Side-chain swaps in a minibinder against a bacterial Fe-S metabolism associated domain-containing protein

The surface this binder covers is mostly helical, a patch of isoleucine and leucine bordered by charged side chains and loops. It belongs to a bacterial Fe-S metabolism associated domain-containing protein, and the 68-residue binder lays two helices across it. All structures and binding effects described here are computed predictions rather than measurements.

Target sequence: MTTELPPKLKDLVEDFAFVDRNERIELLIEYADKFEDVPERIATRPFPAENHVERCESDAYVFPEELPDGTLKFHFAVENPQGISAKAWAAIMDQTLSGEPLETVAGLPCDVVFTIYGKEISMGKGQGLMGMADMVSAMARRKMKEKAAAN

Starting binder: NDLDEGSTDAQLAYLRKQADYFKYILDRLKAKIEEYAAKGNFEKKNKYTKQYNVVDDELQKLASKYLL

In silico complex, binder last:
């Protein structure tokens, strides 16, 4: 039994548990195709260093947008031309975490990356993808602290 | 803007096209393997199994370069 994954992410992880190696490649390509670059209303180049994912070879950025209900929409940029895996992960996180309760997003285990990409992911790419997840969860925790302090 | 060589969009389009091509070939080879296994023609079954393994290895190399 997986520990408390966000519900939409748990469903996606279960889908990946049933695919073979070649089906996993196909699914990851499909998610990479869904990637949407951060809109200019949220951020324009050059991007702030605070949004940069450290130790990510894909040169990824994460941008939170507060929604009217107090949850976060996550936007991404992937600036390395070889960042296809990061684009897939960004699309997955946006689909499964945007609009979810902050507590749920704050609890995101970054090592879920290895369940989705499998053991064939290079350690360097895996570390960068975990960094993206850590940044998303940290942004949710920061938002929670901000709301608690305002009350 | 180096869309033809250095952009992620160009590399993703290439990856998608090549992965679709390899999947097409692998599906056809799998069908031939199953056909000749059912007929008991193990010479041809083994021939297409070898070809399947070569193409599958190339797909994994492609994925390792661009995705994994």
């Amino acid at each position: 039994m997986t520990t408390e994954l966000p519900p939409k992410l748990k469903d996606l992880v279960e889908d990946f548990a049933f695919v073979d190696r070649n089906e996993r490649i196909e699914l990851l390509i499909e998610y990479a195709d869904k990637f949407e670059d951060v809109p200019e209303r949220i951020a324009t180049r050059p991007f702030p260093a605070e949004n940069h994912v450290e130790r990510c070879e894909s040169d990824a950025y994460v941008f939170p947008e507060e929604l009217p209900d107090g949850t976060l929409k996550f936007h991404f940029a992937v600036e390395n031309p070889q960042g296809i895996s990061a684009k897939a992960w960004a699309a997955i996180m946006d689909q499964t975490l945007s609009g979810e309760p902050l507590e749920t997003v704050a609890g995101l285990p970054c090592d879920v990356v290895f369940t989705i990409y499998g053991k064939e992911i290079s350690m360097g790419k895996g570390q960068g993808l975990m960094g993206m997840a850590d940044m998303v969860s940290a942004m949710a925790r920061r938002k929670m602290k901000e709301k608690a302090a305002a009350n | 803007n180096d869309l033809d060589e250095g952009s992620t969009d160009a590399q993703l389009a290439y990856l998608r096209k090549q992965a679709d091509y390899f999947k097409y070939i692998l599906d056809r080879l799998k069908a031939k393997i199953e056909e000749y296994a059912a007929k008991g023609n193990f010479e041809k079954k083994n021939k297409y199994t070898k070809q399947y393994n070569v193409v599958d290895d190339e797909l994994q190399k492609l994925a390792s370069k661009y995705l994994l």

Each design makes swaps in the template, the best binder so far, and they carry forward only if that design becomes the new template.

Design 1. For Q11→I, the predicted binding outlook is neutral. On the binder's first helix, Q11 only grazes target P81, Q82 and I84. Isoleucine settles against the last two, but binder D9 loses its salt bridge to target K87, so gain and loss may cancel. The template stays.

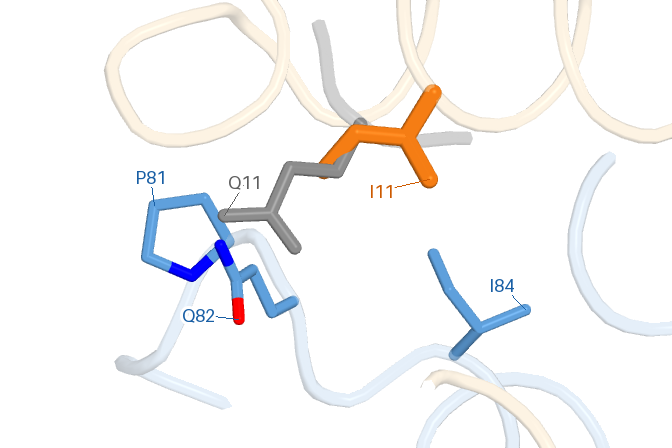
Q11→I beside target P81, Q82 and I84, with the old side chain gray, the new one orange and target residues blue. Each close-up shows one of several predicted models, with close polar atoms joined by dashes; the text goes by what most predictions agree on, which may be fewer bonds.

Design 2. If R16→P + A19→Q is made, the binder is predicted to bind far worse. In the template's first helix, R16 lies against target I29 and forms a salt bridge with D33, while binder A19 brushes that same isoleucine. The variant has no reliable pose. Proline removes the charge and may distort the helix, though glutamine could contribute too.

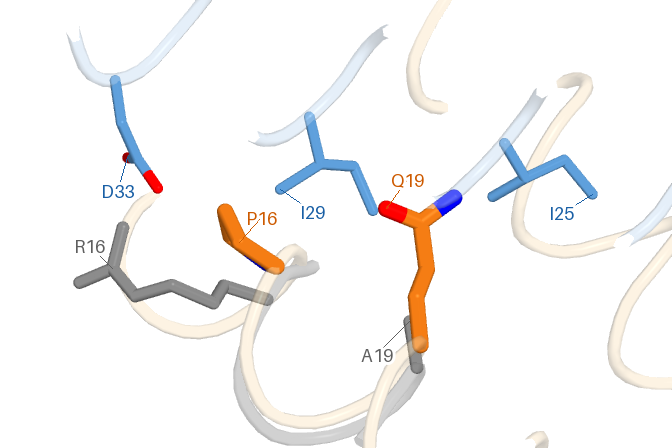
R16→P + A19→Q laid onto the template's pose, with target I25, I29 and D33.

Design 3. Under L12→F + R16→K, the modelled affinity moves downward. Binder L12 sits against target A32, D33 and I84, and phenylalanine extends those contacts to I29. Lysine keeps the salt bridge to target D33, but binder T8 and D9 lose contacts with target K87. The larger ring may displace this end of the first helix.

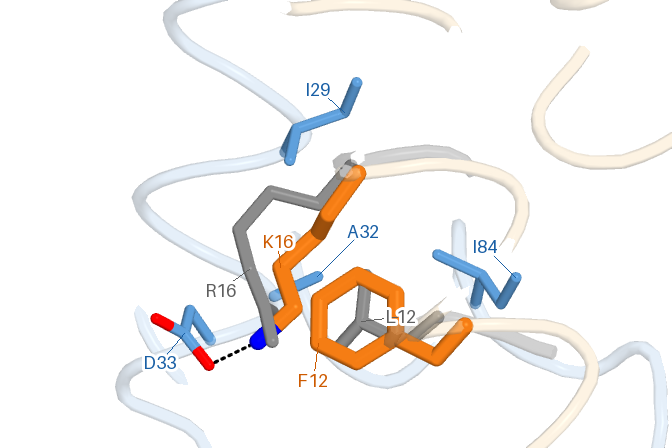
L12→F + R16→K with target I29, A32, D33 and I84.

Design 4. Predicted binding, given Q60→L + S64→K, rises. On the second helix, leucine gives up glutamine's hydrogen bond to target R21 but rests against both R21 and E120, whose carbon stems can suit a nonpolar neighbor. Binder S64 has no lasting contact, whereas the longer lysine hydrogen-bonds to the backbone of target E120. Either swap could be responsible, and both enter the template.

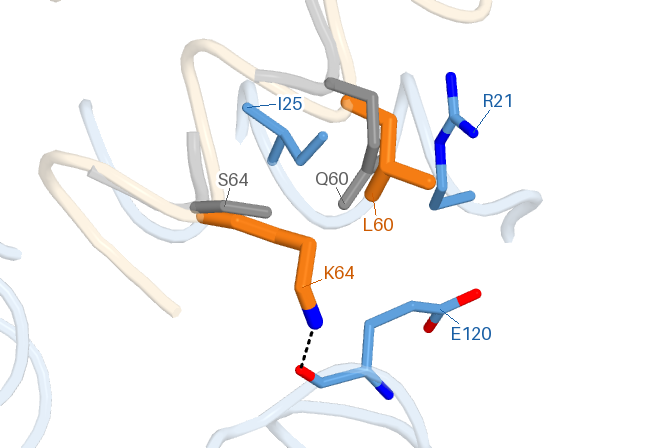
Q60→L + S64→K with target R21, I25 and E120.

Design 5. If K23→E + L59→A is engineered in, the target is expected to find the binder a far looser partner. Binder K23 lies against target E26, so glutamate puts acid beside acid. Binder L59 covers target N22, which alanine hardly reaches. Repulsion and lost packing are both plausible causes.

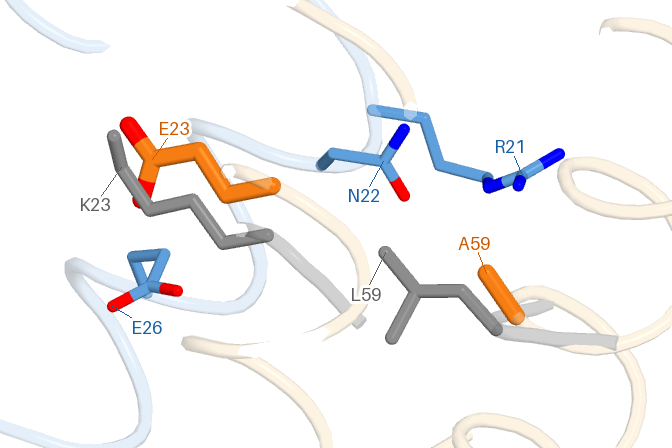
K23→E + L59→A with target R21, N22 and E26.

Design 6. For L67→G, the computed outlook is strongly negative. At the end of the second helix, L67 nestles among target I25, L28, I84 and S85. With glycine the binder cannot be placed confidently, which suggests that filling this largely hydrophobic patch anchors the interface.

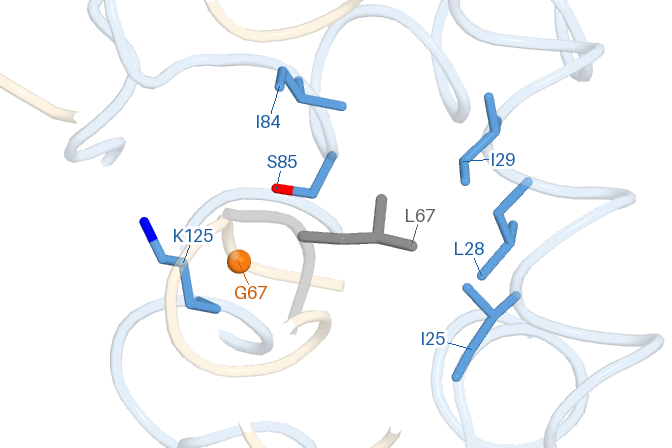
L67→G with target I25, L28, I29, I84, S85 and K125.

Design 7. With L15→Y + Y66→F, the binder is expected to bind much worse. Binder L15 spans target I29 and I84, whereas tyrosine meets I25 and I29. Phenylalanine presses on target I84, which binder Y66 only skims. Farther along, binder T8 and D9 lose polar links to target N80 and K87, perhaps because the added bulk shifts the first helix.

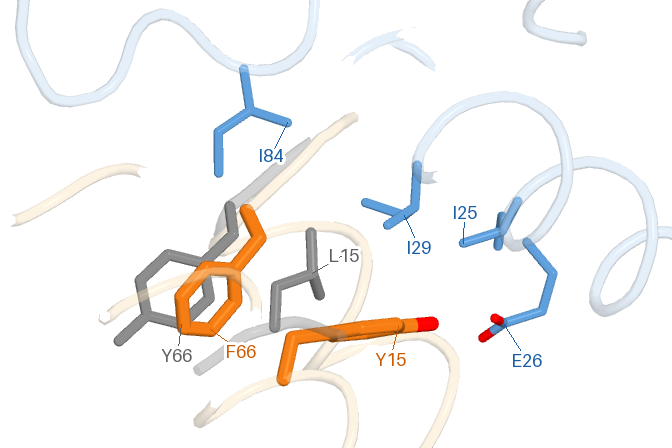
L15→Y + Y66→F with target I25, E26, I29 and I84.

Design 8. Under R16→H + L60→K, predicted affinity falls steeply, and no dependable pose emerges. Histidine, shorter and mostly neutral, is probably a poor substitute in the salt bridge to target D33. Lysine would bring positive charge to where binder L60 meets target R21. The two effects cannot be separated here.

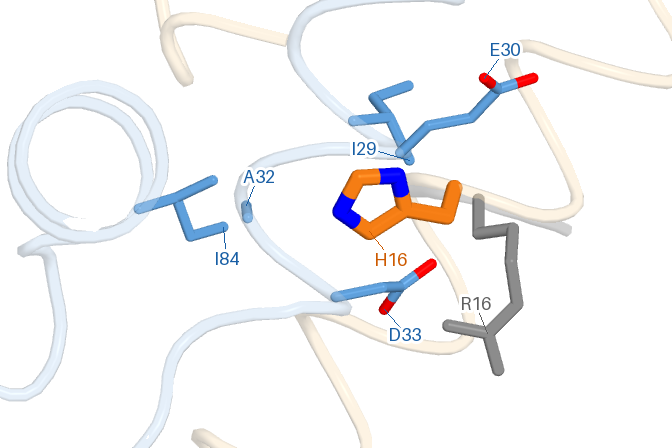
R16→H laid onto the template's pose, with target I29, E30, A32, D33 and I84.

Design 9. Modelled binding, given D4→P + L12→F, drops sharply. Binder D4, early in the first helix, has no persistent contact in the template, while L12 touches target A32, D33 and I84. The variant's placement is too uncertain for contacts to explain the loss. Phenylalanine has now appeared in two losing pairs, which makes it a suspect.

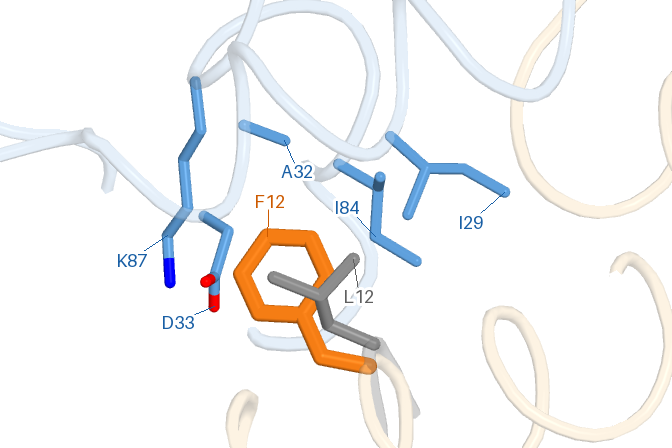
L12→F with target I29, A32, D33, I84 and K87.

Design 10. If L68→F is built in, the target is predicted to find the binder a tighter partner. The terminal leucine rests on target E120 and I121, with its backbone hydrogen-bonded to S122. Phenylalanine keeps all this and also reaches target I25 and L28, apparently covering more of the hydrophobic patch. Binder K64 gains a salt bridge to target E120 as well. F68 joins the template.

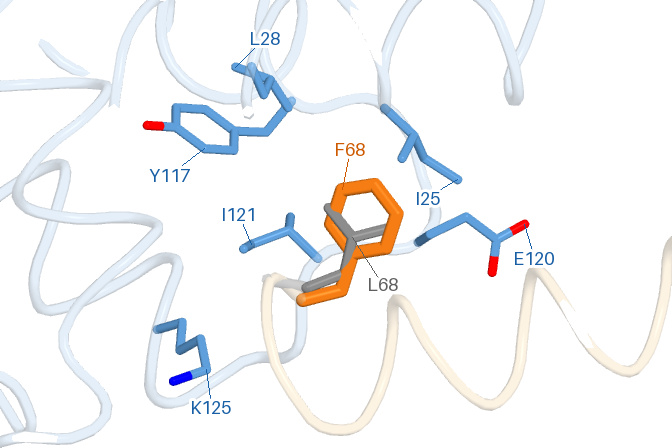
L68→F with target I25, L28, Y117, E120, I121 and K125.

Design 11. For L60→A, the predicted outlook is decidedly negative, a large loss. Leucine lies across target R21 and E120, but alanine scarcely reaches R21, and the bridge from binder K64 to target E120 disappears. The leucine's bulk seems to support this charged edge of the site.

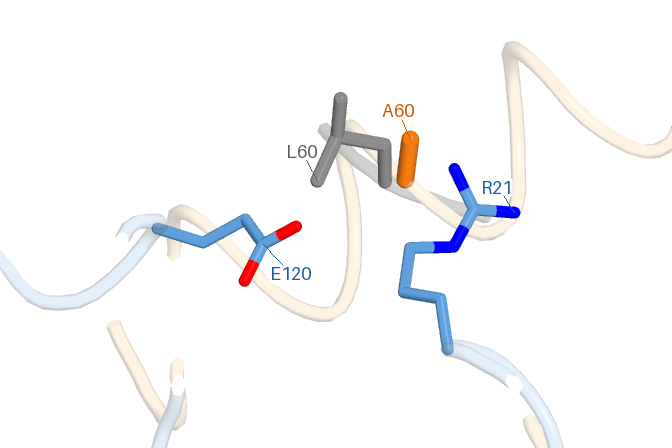
L60→A with target R21 and E120.

Design 12. If Y66→K + F68→H is made, the binder is computed to bind far worse, with no trustworthy pose. Histidine offers a more polar ring where binder F68 meets target I25, L28 and I121, and lysine adds charge where binder Y66 grazes target I84. Either could be unwelcome on such a greasy surface.

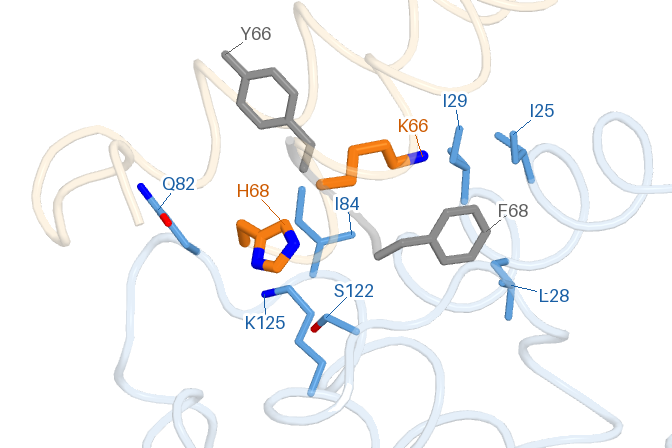
Y66→K + F68→H laid onto the template's pose, with target I25, L28, I29, Q82, I84, S122 and K125.

Design 13. Under A19→I + K23→R, the expected affinity moves downward. Alanine's glancing contact with target I29 gives way to isoleucine against I25. Where lysine simply leans on target E26, arginine forms a salt bridge and also touches N22. Binder D20 comes close to the like-charged target E26, but the contacts otherwise look favorable and do not readily explain the loss.

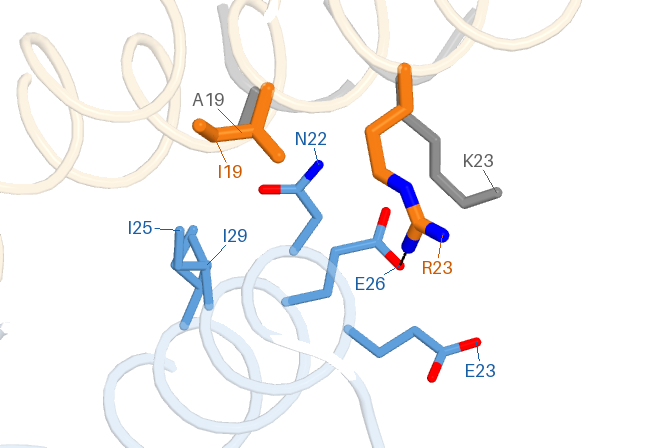
A19→I + K23→R with target N22, E23, I25, E26 and I29.

Design 14. Predicted binding, given R16→K alone, stays about level. Lysine loses arginine's packing against target D33 but keeps the salt bridge and the contact with I29. Either cation seems to serve, which points to L12→F as the likelier liability in design 3. The template is unchanged.

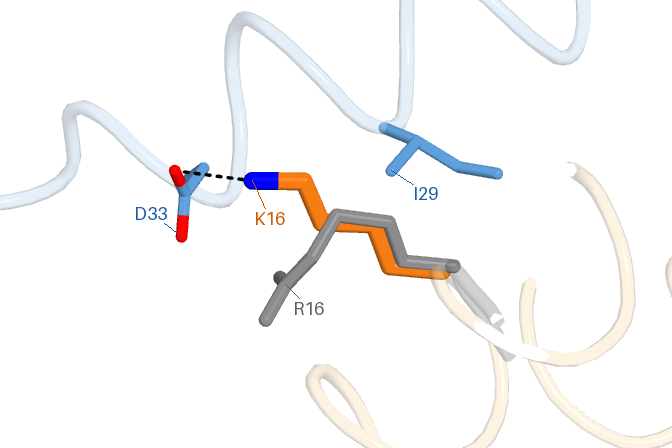
R16→K with target I29 and D33.

Design 15. With R16→K + Y24→P engineered in, the binder is modelled as a tighter partner. Lysine again pairs with target D33, and since it is neutral alone, the gain probably comes from proline. Yet neither tyrosine nor proline at binder position 24 makes a steady target contact. Proline may bend the first helix: binder T8 and L26 now meet target G83 and N22, while binder L12 and L15 lose some packing. Both swaps enter the template.

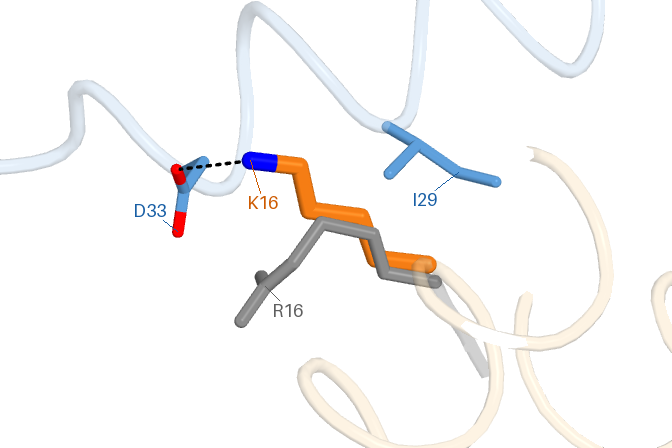
R16→K with target I29 and D33.

Design 16. For F68→I, the modelled outlook is negative. Isoleucine retains target E120, I121 and the backbone pairing with S122, but loses the ring's contacts with target I25, L28 and Y117. Like leucine, it is hydrophobic but appears to lack the reach.

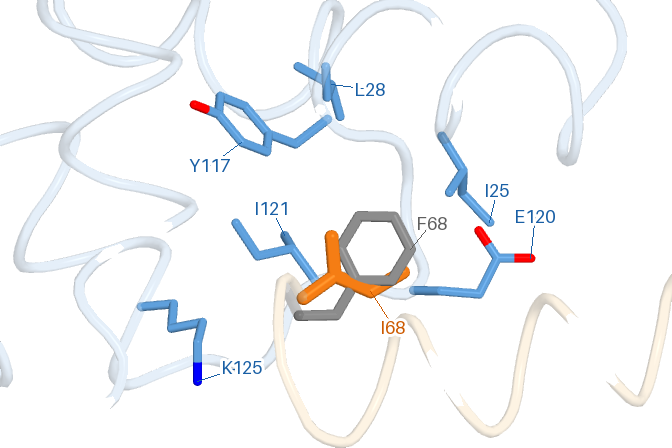
F68→I with target I25, L28, Y117, E120, I121 and K125.

Design 17. If K23→Y + L67→S is made, the binder is predicted to bind far worse, and its pose is unresolved. Tyrosine removes a positive charge beside target E26. Serine is small and polar for the space leucine fills among target I25, L28 and I84. The earlier glycine result suggests that this matters, although serine is not tested alone.

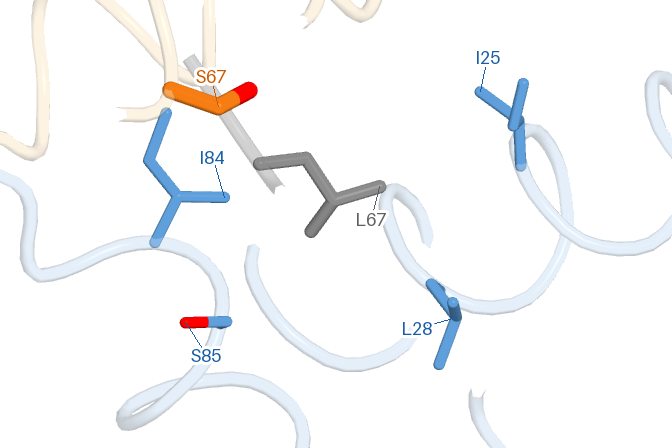
L67→S laid onto the template's pose, with target I25, L28, I84 and S85.

Design 18. Under Q11→I on the current template, computed affinity moves downward. Isoleucine firms up glutamine's faint contact with target I84, and binder D9 again loses target K87. This time binder T8 also leaves target G83, though the contacts do not settle why a swap that is neutral in design 1 costs something here.

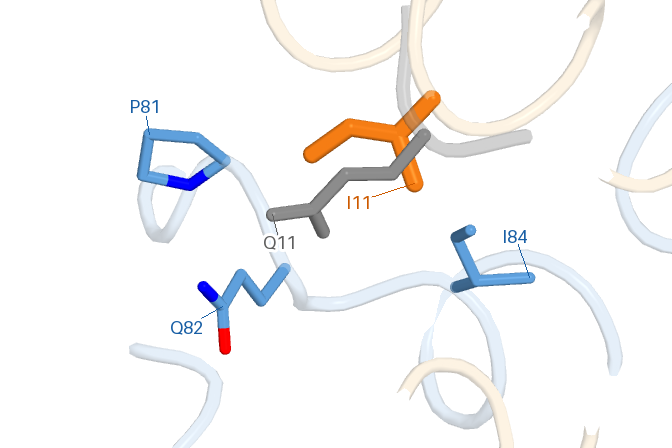
Q11→I with target P81, Q82 and I84.

Design 19. Expected binding, given A63→M, drops a long way. On the second helix, alanine already touches target I25, and methionine finds no additional partner. Binder T8, L26 and Y52 lose contacts with target G83 or N22, so the longer side chain may act as a wedge.

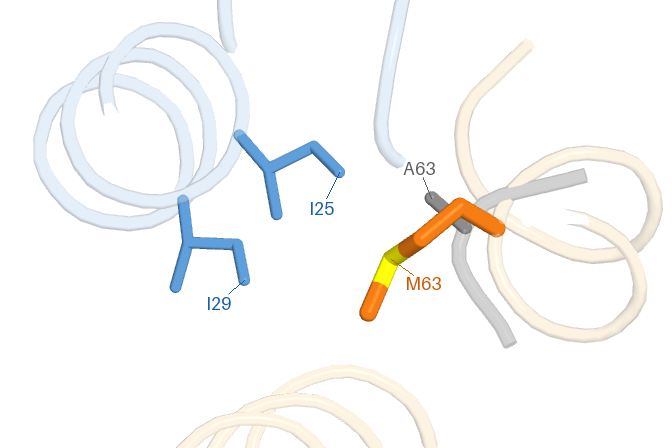
A63→M with target I25 and I29.

The best overall is design 15, which carries R16→K + Y24→P + Q60→L + S64→K + L68→F. It is predicted to bind far better than the start, with a confidently modelled interface.

Final binder: NDLDEGSTDAQLAYLKKQADYFKPILDRLKAKIEEYAAKGNFEKKNKYTKQYNVVDDELLKLAKKYLF

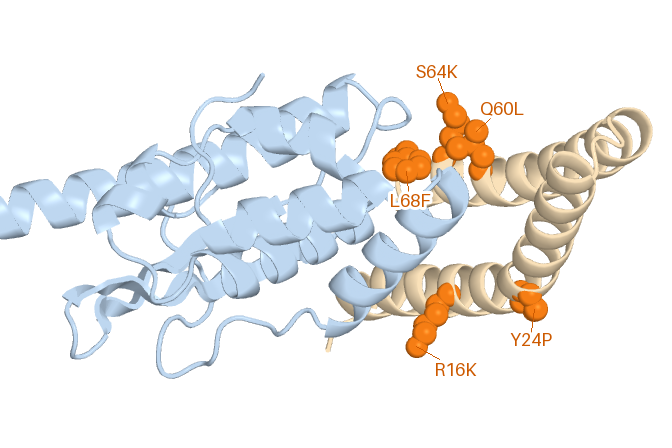
The whole final complex, with the target pale blue, the binder pale orange and side chains that differ from the start as orange spheres.

The predictions favor a binder whose C-terminal end fills the hydrophobic patch around target I25 and L28, with leucine at 67 and phenylalanine at 68. Nearby on the binder, they favor a small residue at 63 and leucine at 60 against target R21 and E120. Lysine at 64 complements target E120, though its own contribution is untested. On the first helix, they favor leucines at 12 and 15, either lysine or arginine at 16 facing target D33, and retaining lysine at 23 beside target E26. Proline at 24 appears to help indirectly.

The predictions argue against shrinking binder positions 60, 67 or 68, enlarging 63, or placing isoleucine at 11. Less certainly, because these swaps come in pairs, they disfavor aromatic rings at 12 and 15, losing the positive charge at 16, an acid at 23, alanine at 59, and polar replacements at 67 and 68.